# Mutations in a nanobody against UPF0235 protein LA_1736

The site on UPF0235 protein LA_1736, from *Leptospira interrogans* serovar Lai, mixes hydrophobic side chains with lysine, arginine and glutamate. A binder has to cover the greasy surface without stripping water from charges that it cannot pair.

Target sequence: MKFTVYVKPNSKKVFFRKEEDGVLTIAVREPALEGKANEAVIESISKEMKVPKSKIRILSGQKNKKKIIEIDL

Starting nanobody (VHH): EVQLVESGGGLVQPGGSLRLSCAASGFKIKEWWMSWVRQAPGKGLEWIGRINFAGNTDYNPSLKSLVTISRDNSKNTLYLQMNSLRAEDTATYYCAKTSYYLSSYDPLEGMDYWGQGTTVTVSS

Here is the predicted structure of the unmutated complex.
Amino acid sequence: MKFTVYVKPNSKKVFFRKEEDGVLTIAVREPALEGKANEAVIESISKEMKVPKSKIRILSGQKNKKKIIEIDL
Amino acid sequence: EVQLVESGGGLVQPGGSLRLSCAASGFKIKEWWMSWVRQAPGKGLEWIGRINFAGNTDYNPSLKSLVTISRDNSKNTLYLQMNSLRAEDTATYYCAKTSYYLSSYDPLEGMDYWGQGTTVTVSS
């Protein structure tokens, strides 16, 4: 299943939100540098949805706050 | 419009069991976090647990052995099974549609829509 994900890096609040249009908003503490925010996003999805990280892939937007992420549910 | 209607409450003796229902309309419960909360008379809200859109459940550790959350996506209905009920389980029970989860914060945050509640009274 594919999701459009908006990432908020450098956030003091860590949260995972689903918008009414089905877009995910994920706030992480990590900066948007060198894949740190990407790792935190995968961890957040894995924790909140109880899905192994191996079932979570960033399909596009590796260096962009707007990402397409595939989650095998 | 989003509506949540809880049912199945009533008077139960200590040690008894009860299953509460939450009929949802205006959205598909399979696509959201759905939560159960309760409020005992004169007390604050207490989070019972949640089911996520993958079907995985998460519970208040103090209640985990007493409750089970399930759903029937074809009926768009959420359930709360409660066993071994005690007088302190007397409360109004609410279901809620949850737009997000703050695992490092209060689990009651992010609940956008609530039902009117169903009252459970545990008394001998």
């Amino acid at each position: 299943m594919k999701f459009t994900v908006y990432v908020k890096p450098n956030s003091k609040k860590v949260f995972f939100r689903k918008e009414e249009d089905g877009v995910l908003t994920i706030a992480v503490r990590e900066p948007a540098l060198e894949g740190k925010a990407n790792e935190a996003v995968i961890e957040s999805i894995s924790k909140e949805m109880k899905v192994p990280k191996s079932k979570i892939r960033i399909l596009s937007g590796q260096k962009n706050k707007k990402k397409i992420i595939e989650i095998d549910l | 419009e989003v509506q949540l209607v809880e049912s199945g409450g009533g008077l139960v003796q200590p040690g008894g069991s009860l299953r509460l229902s939450c009929a949802a309309s205006g959205f598909k419960i399979k696509e959201w976090w759905m939560s159960w909360v309760r409020q005992a008379p004169g007390k604050g809200l207490e989070w019972i647990g949640r089911i996520n859109f993958a079907g995985n459940t998460d519970y208040n550790p103090s209640l985990k052995s007493l409750v089970t959350i399930s759903r029937d996506n074809s009926k768009n209905t959420l359930y709360l099974q409660m066993n071994s009920l005690r007088a302190e389980d007397t409360a109004t029970y609410y279901c809620a549609k949850t737009s997000y989860y703050l695992s490092s914060y209060d689990p009651l945050e992010g609940m956008d829509y609530w039902g009117q509640g169903t009252t459970v009274t545990v008394s001998s």

All structures and outcomes here were computed, and none came from an experiment. Residues are numbered sequentially along each chain, not by an antibody scheme. Each mutant was made from the parent sequence, meaning the best design up to that point.

## Phe53→Leu and Tyr100→Glu

Binder Phe53 in CDR2 became a smaller hydrophobe, and Tyr100 in CDR3 became an acid. Their original contacts were unknown, because the starting nanobody could not be placed reliably on the target. By the model's reckoning, the mutant bound about as well as the parent sequence, which was kept. Its placement was also uncertain.

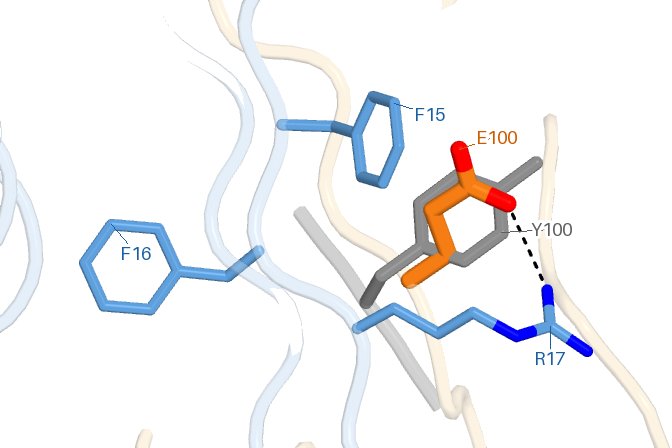
Tyr100→Glu with target Phe15, Phe16 and Arg17, showing the old side chain in gray, the new one in orange and target residues in blue. Only one of the repeated predictions is pictured each time, with dashes for its possible hydrogen bonds; the text follows the consensus of the predictions, so the two can differ.

## Trp32→His and Tyr101→Asn

Two binder aromatics without known partners, Trp32 in CDR1 and Tyr101 in CDR3, became smaller and more polar. With these mutations, the nanobody was predicted to bind worse, and both were dropped. Lost hydrophobic surface may have mattered, but no dependable structure supported that idea.

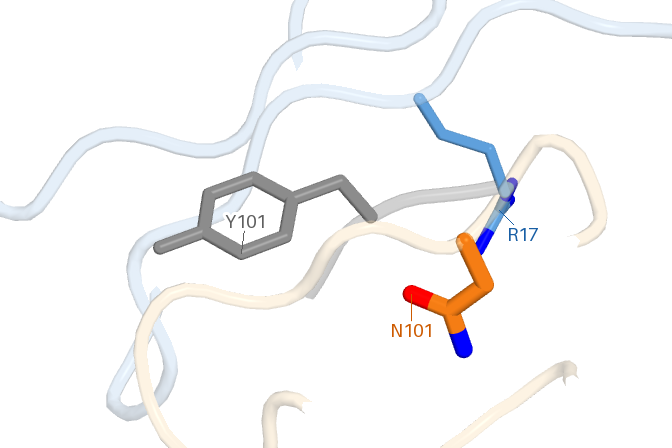
Tyr101→Asn with target Arg17, the old binder overlaid on the new pose.

## Thr57→Tyr and Ser99→Val

Binder Thr57 in CDR2 gained a ring, and Ser99 in CDR3 became branched and nonpolar. Neither had established contacts. Predicted binding after the change was probably reduced, so the parent sequence stayed. The complex was too uncertain to suggest why.

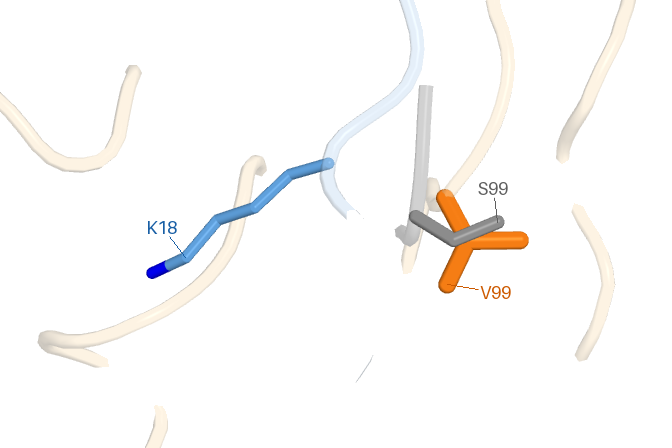
Ser99→Val with target Lys18.

## Asn52→Gly and Tyr100→Phe

This mutant removed the side chain of binder Asn52 in CDR2 and the hydroxyl of Tyr100, both without known partners. The model rated it about as good a binder as the parent sequence, and it was not adopted. No clear binding mode emerged.

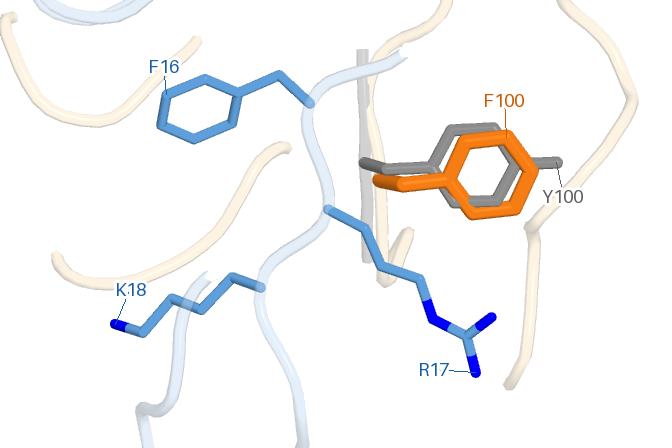
Tyr100→Phe with target Phe16, Arg17 and Lys18.

## Asn52→Val and Phe53→Ile

The binder's CDR2 neighbours Asn52 and Phe53, whose contacts were unresolved, both became β-branched hydrophobes. With this pair, the nanobody was expected to bind worse, though with some doubt, and the parent sequence was retained. Adjacent branched residues can restrict a loop, but without a reliable pose this remained speculation.

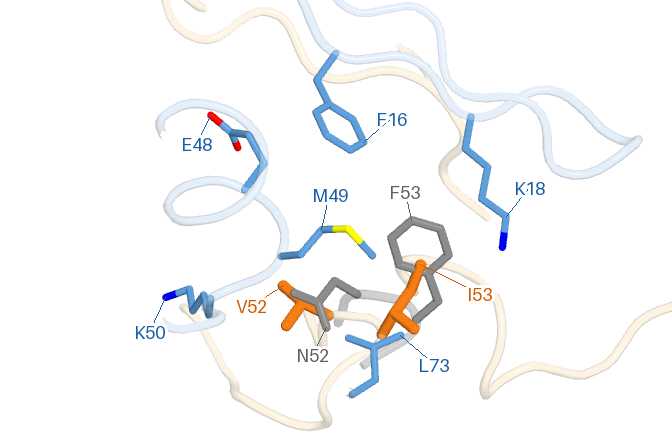
Asn52→Val and Phe53→Ile with target Phe16, Lys18, Glu48, Met49, Lys50 and Leu73.

## Trp33→Phe and Tyr100→Phe

Binder Trp33 in CDR1 and Tyr100, neither with defined contacts, stayed aromatic but lost their side-chain hydrogen-bonding groups. Computed binding afterwards was essentially unchanged, and the mutant was set aside. Its position on the target was unsettled.

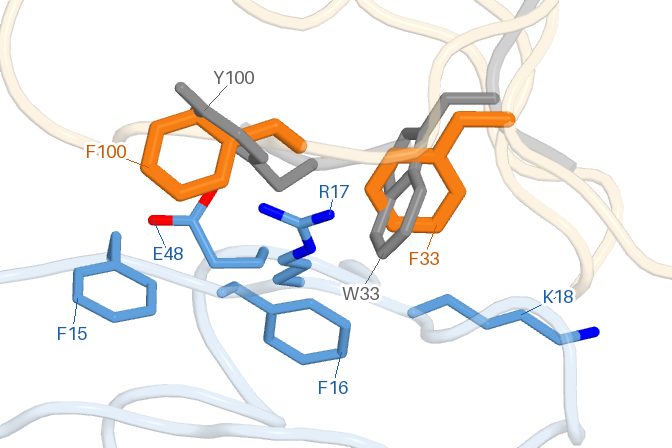
Trp33→Phe and Tyr100→Phe with target Phe15, Phe16, Arg17, Lys18 and Glu48.

## Glu31→Asp and Thr98→Val

Binder Glu31 in CDR1 was shortened, and Thr98 in CDR3 exchanged its hydroxyl for a methyl. What either had touched was unknown. By the model's estimate, this was a weaker binder than the parent sequence, and it was discarded. There were no trustworthy contacts to explain the loss.

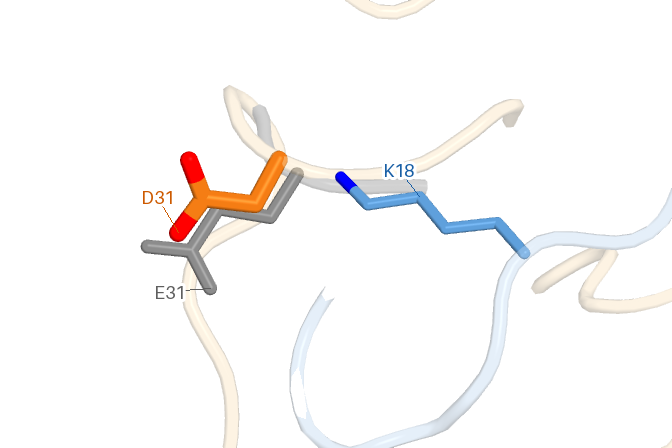
Glu31→Asp with target Lys18.

## Glu31→Asp and Tyr105→Gly

The same shortening of binder Glu31 came with removal of the Tyr105 side chain in CDR3, whose surroundings were equally uncertain. With both made, the nanobody was predicted to bind about equally well, and the parent sequence stood. The pose remained undefined.

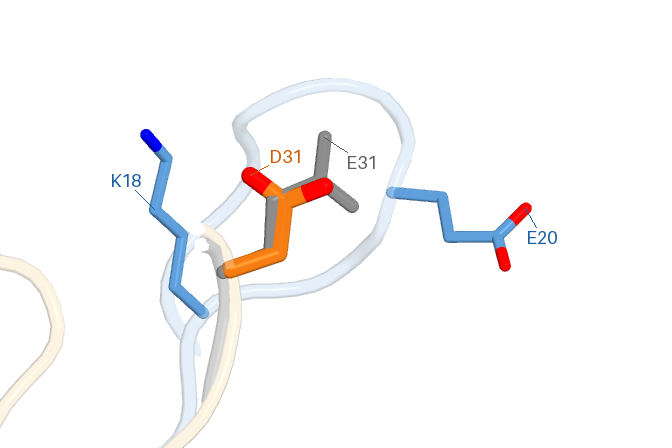
Glu31→Asp with target Lys18 and Glu20, the old binder overlaid on the new pose.

## Thr57→Gln and Tyr101→His

Binder Thr57 became a longer amide and Tyr101 a smaller ring, neither having assigned partners. Modelled binding after these mutations was about the same, so they were not kept. The nanobody again lacked a convincing placement.

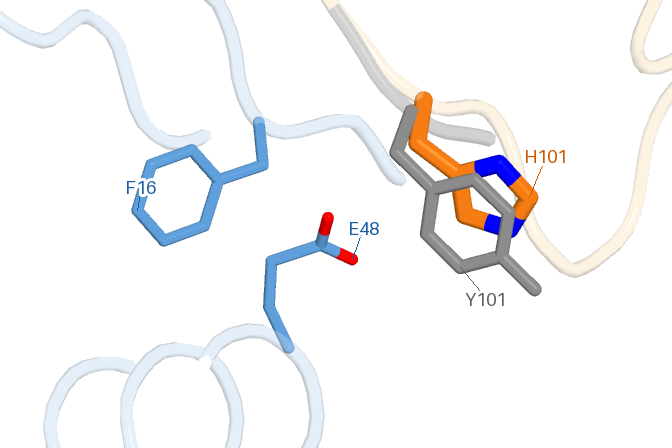
Tyr101→His with target Phe16 and Glu48.

## Tyr100→Glu and Tyr101→Ile

The binder's adjacent CDR3 tyrosines, both without established contacts, became an acid and a branched hydrophobe. The model judged this mutant a stronger binder, and it became the parent sequence.

The interface could now be read. Binder Glu100 formed salt bridges with target Lys13 and Arg17 and lay against target Phe15 and Arg17. Binder Ile101 made a backbone-to-backbone hydrogen bond with target Phe16 and touched target Glu48. Charge pairing plausibly helped align CDR3 along the target strand. However, Tyr100→Glu had brought no gain alongside Phe53→Leu, and Ile101 was never tried alone, so the credit belonged to the pair.

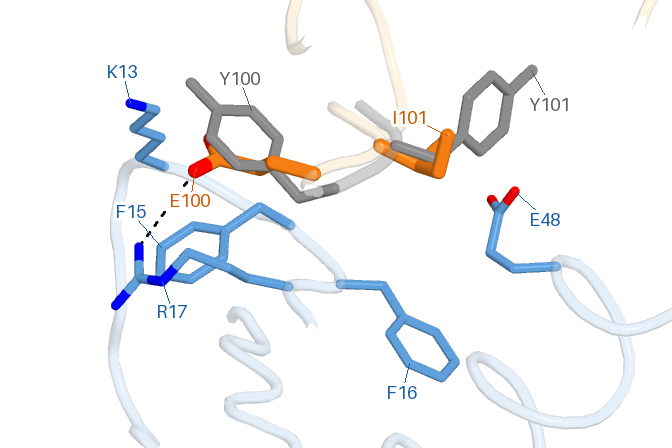
Tyr100→Glu and Tyr101→Ile with target Lys13, Phe15, Phe16, Arg17 and Glu48.

## Glu31→Asp

Binder Glu31, whose backbone hydrogen-bonded to target Lys18, was shortened on its own. With this mutation, the nanobody was expected to bind about as well as before, and the parent sequence was kept.

Asp31 preserved the bond, as might be expected of a backbone contact. Elsewhere, binder Ser103 gained a backbone hydrogen bond to target Lys47, while binder Phe53 lost contact with target Phe3.

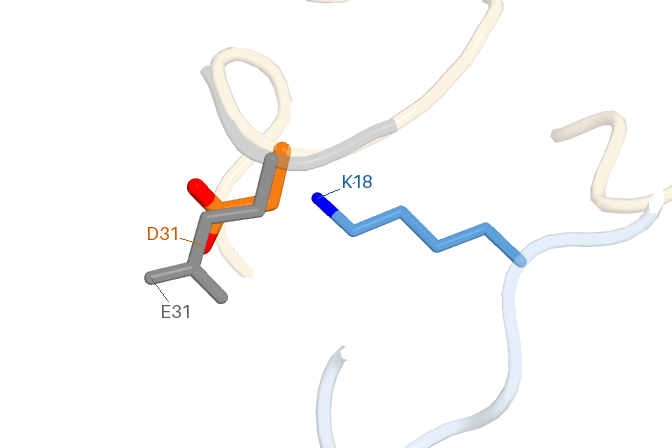
Glu31→Asp with target Lys18.

## Phe53→Leu and Ser99→Arg

Binder Phe53, which had rested against target Phe3, Phe16, Lys18 and Met49, became leucine. Binder Ser99, which had paired backbones with target Lys18, became arginine. Predicted binding after these mutations improved, and both were carried forward.

Leu53 kept target Phe3 and Met49 and exchanged the other partners for target Leu24. Arg99 retained the backbone pairing and added a hydrogen bond to the target Lys18 backbone and a salt bridge with target Glu19. It also lay against target Arg17, bringing like charges close. Binder Trp33 gained a hydrogen bond to target Glu48, and binder Ala54 reached target Met49, but binder Glu100 lost its bridge to target Lys13 and its contact with target Phe15.

The new polar bonds and rearranged packing probably outweighed these costs, although neither mutation was isolated.

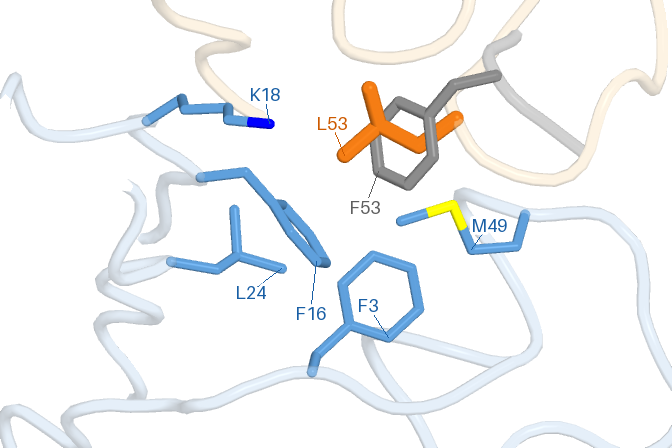
Phe53→Leu with target Phe3, Phe16, Lys18, Leu24 and Met49.

## Ala54→Val

Binder Ala54 in CDR2, which touched target Met49 and Leu73, was enlarged to valine. By the model's reckoning, the mutant bound more strongly, and it replaced the parent sequence.

Val54 kept both contacts and also reached target Phe3. The gain was attributable to this single mutation, most likely because the larger side chain filled the hydrophobic patch more completely.

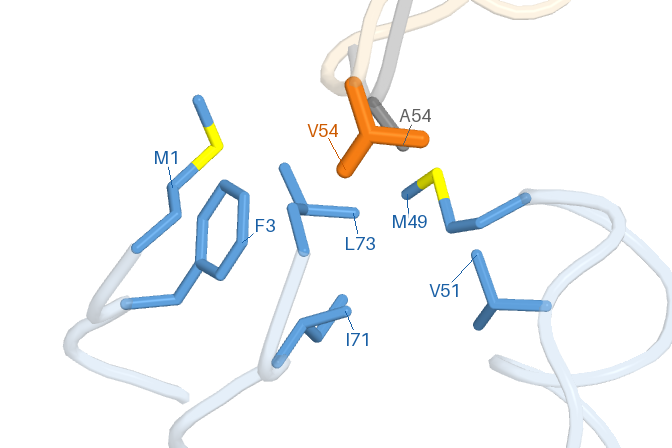
Ala54→Val with target Met1, Phe3, Met49, Val51, Ile71 and Leu73.

## Glu31→Asp and Ser104→Gly

Binder Glu31, bonded through its backbone to target Lys18, became aspartate, while binder Ser104 in CDR3, which had no consistent target partner, became glycine. With both made, the nanobody was predicted to bind slightly better, and this became the parent sequence.

Asp31 kept the same bond, Gly104 made no lasting contact, and binder Tyr105 newly leaned on target Lys13. Since Glu31→Asp alone had been neutral in an earlier parent sequence, glycine may have helped by letting CDR3 settle, but it was not tested separately.

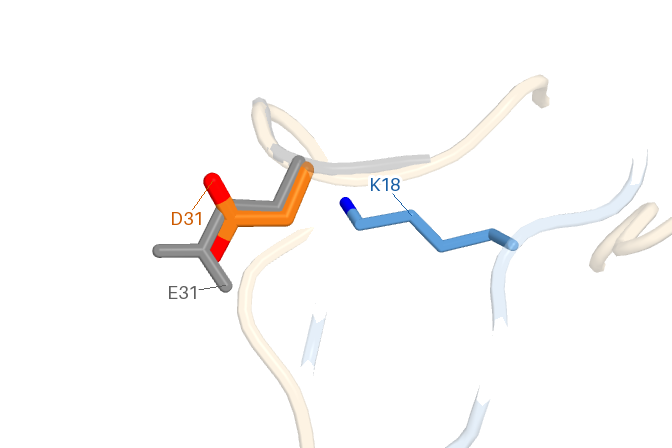
Glu31→Asp with target Lys18.

## The accumulated mutations

The best design carried Glu31→Asp, Phe53→Leu, Ala54→Val, Ser99→Arg, Tyr100→Glu, Tyr101→Ile and Ser104→Gly. It was predicted to bind far better than the starting nanobody, with a confidently modelled interface.

Final sequence: EVQLVESGGGLVQPGGSLRLSCAASGFKIKDWWMSWVRQAPGKGLEWIGRINLVGNTDYNPSLKSLVTISRDNSKNTLYLQMNSLRAEDTATYYCAKTREILSGYDPLEGMDYWGQGTTVTVSS

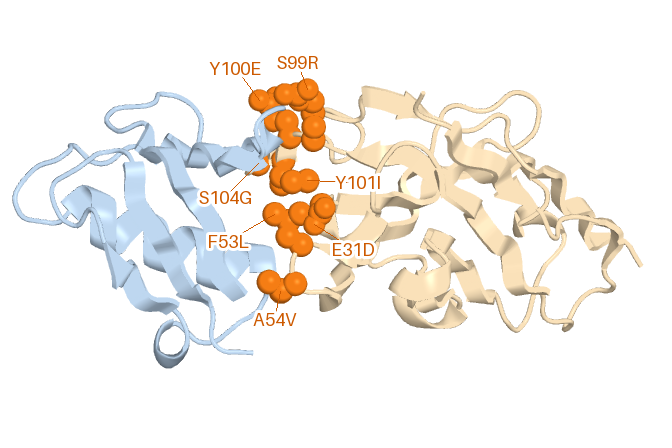
The final complex, with the target in pale blue, the binder in pale orange and side chains that differ from the start as orange spheres.

The predictions favored a CDR3 that ran along target residues 14 to 18, pairing backbones through binder positions 99, 101 and 103. Its side chains complemented the surface: arginine at 99 for target Glu19, glutamate at 100 for target Arg17, and isoleucine at 101 against target Glu48. Binder Leu102 covered target Lys13 and Phe15.

In CDR2, they favored medium aliphatic side chains, leucine at 53 and valine at 54, on the patch formed by target Met1, Phe3, Leu24, Met49 and Leu73. Polar contacts surrounded these: binder Asn52 and Asn56 bonded to the target backbone, binder Asp58 paired with target Lys50, and binder Trp33 bonded to target Glu48.

The combinations to avoid were Trp32→His with Tyr101→Asn, Glu31→Asp with Thr98→Val and, less certainly, Thr57→Tyr with Ser99→Val and Asn52→Val with Phe53→Ile. These were predicted to weaken a nanobody that had no reliable pose, so they warned against the pairs without implicating any single residue.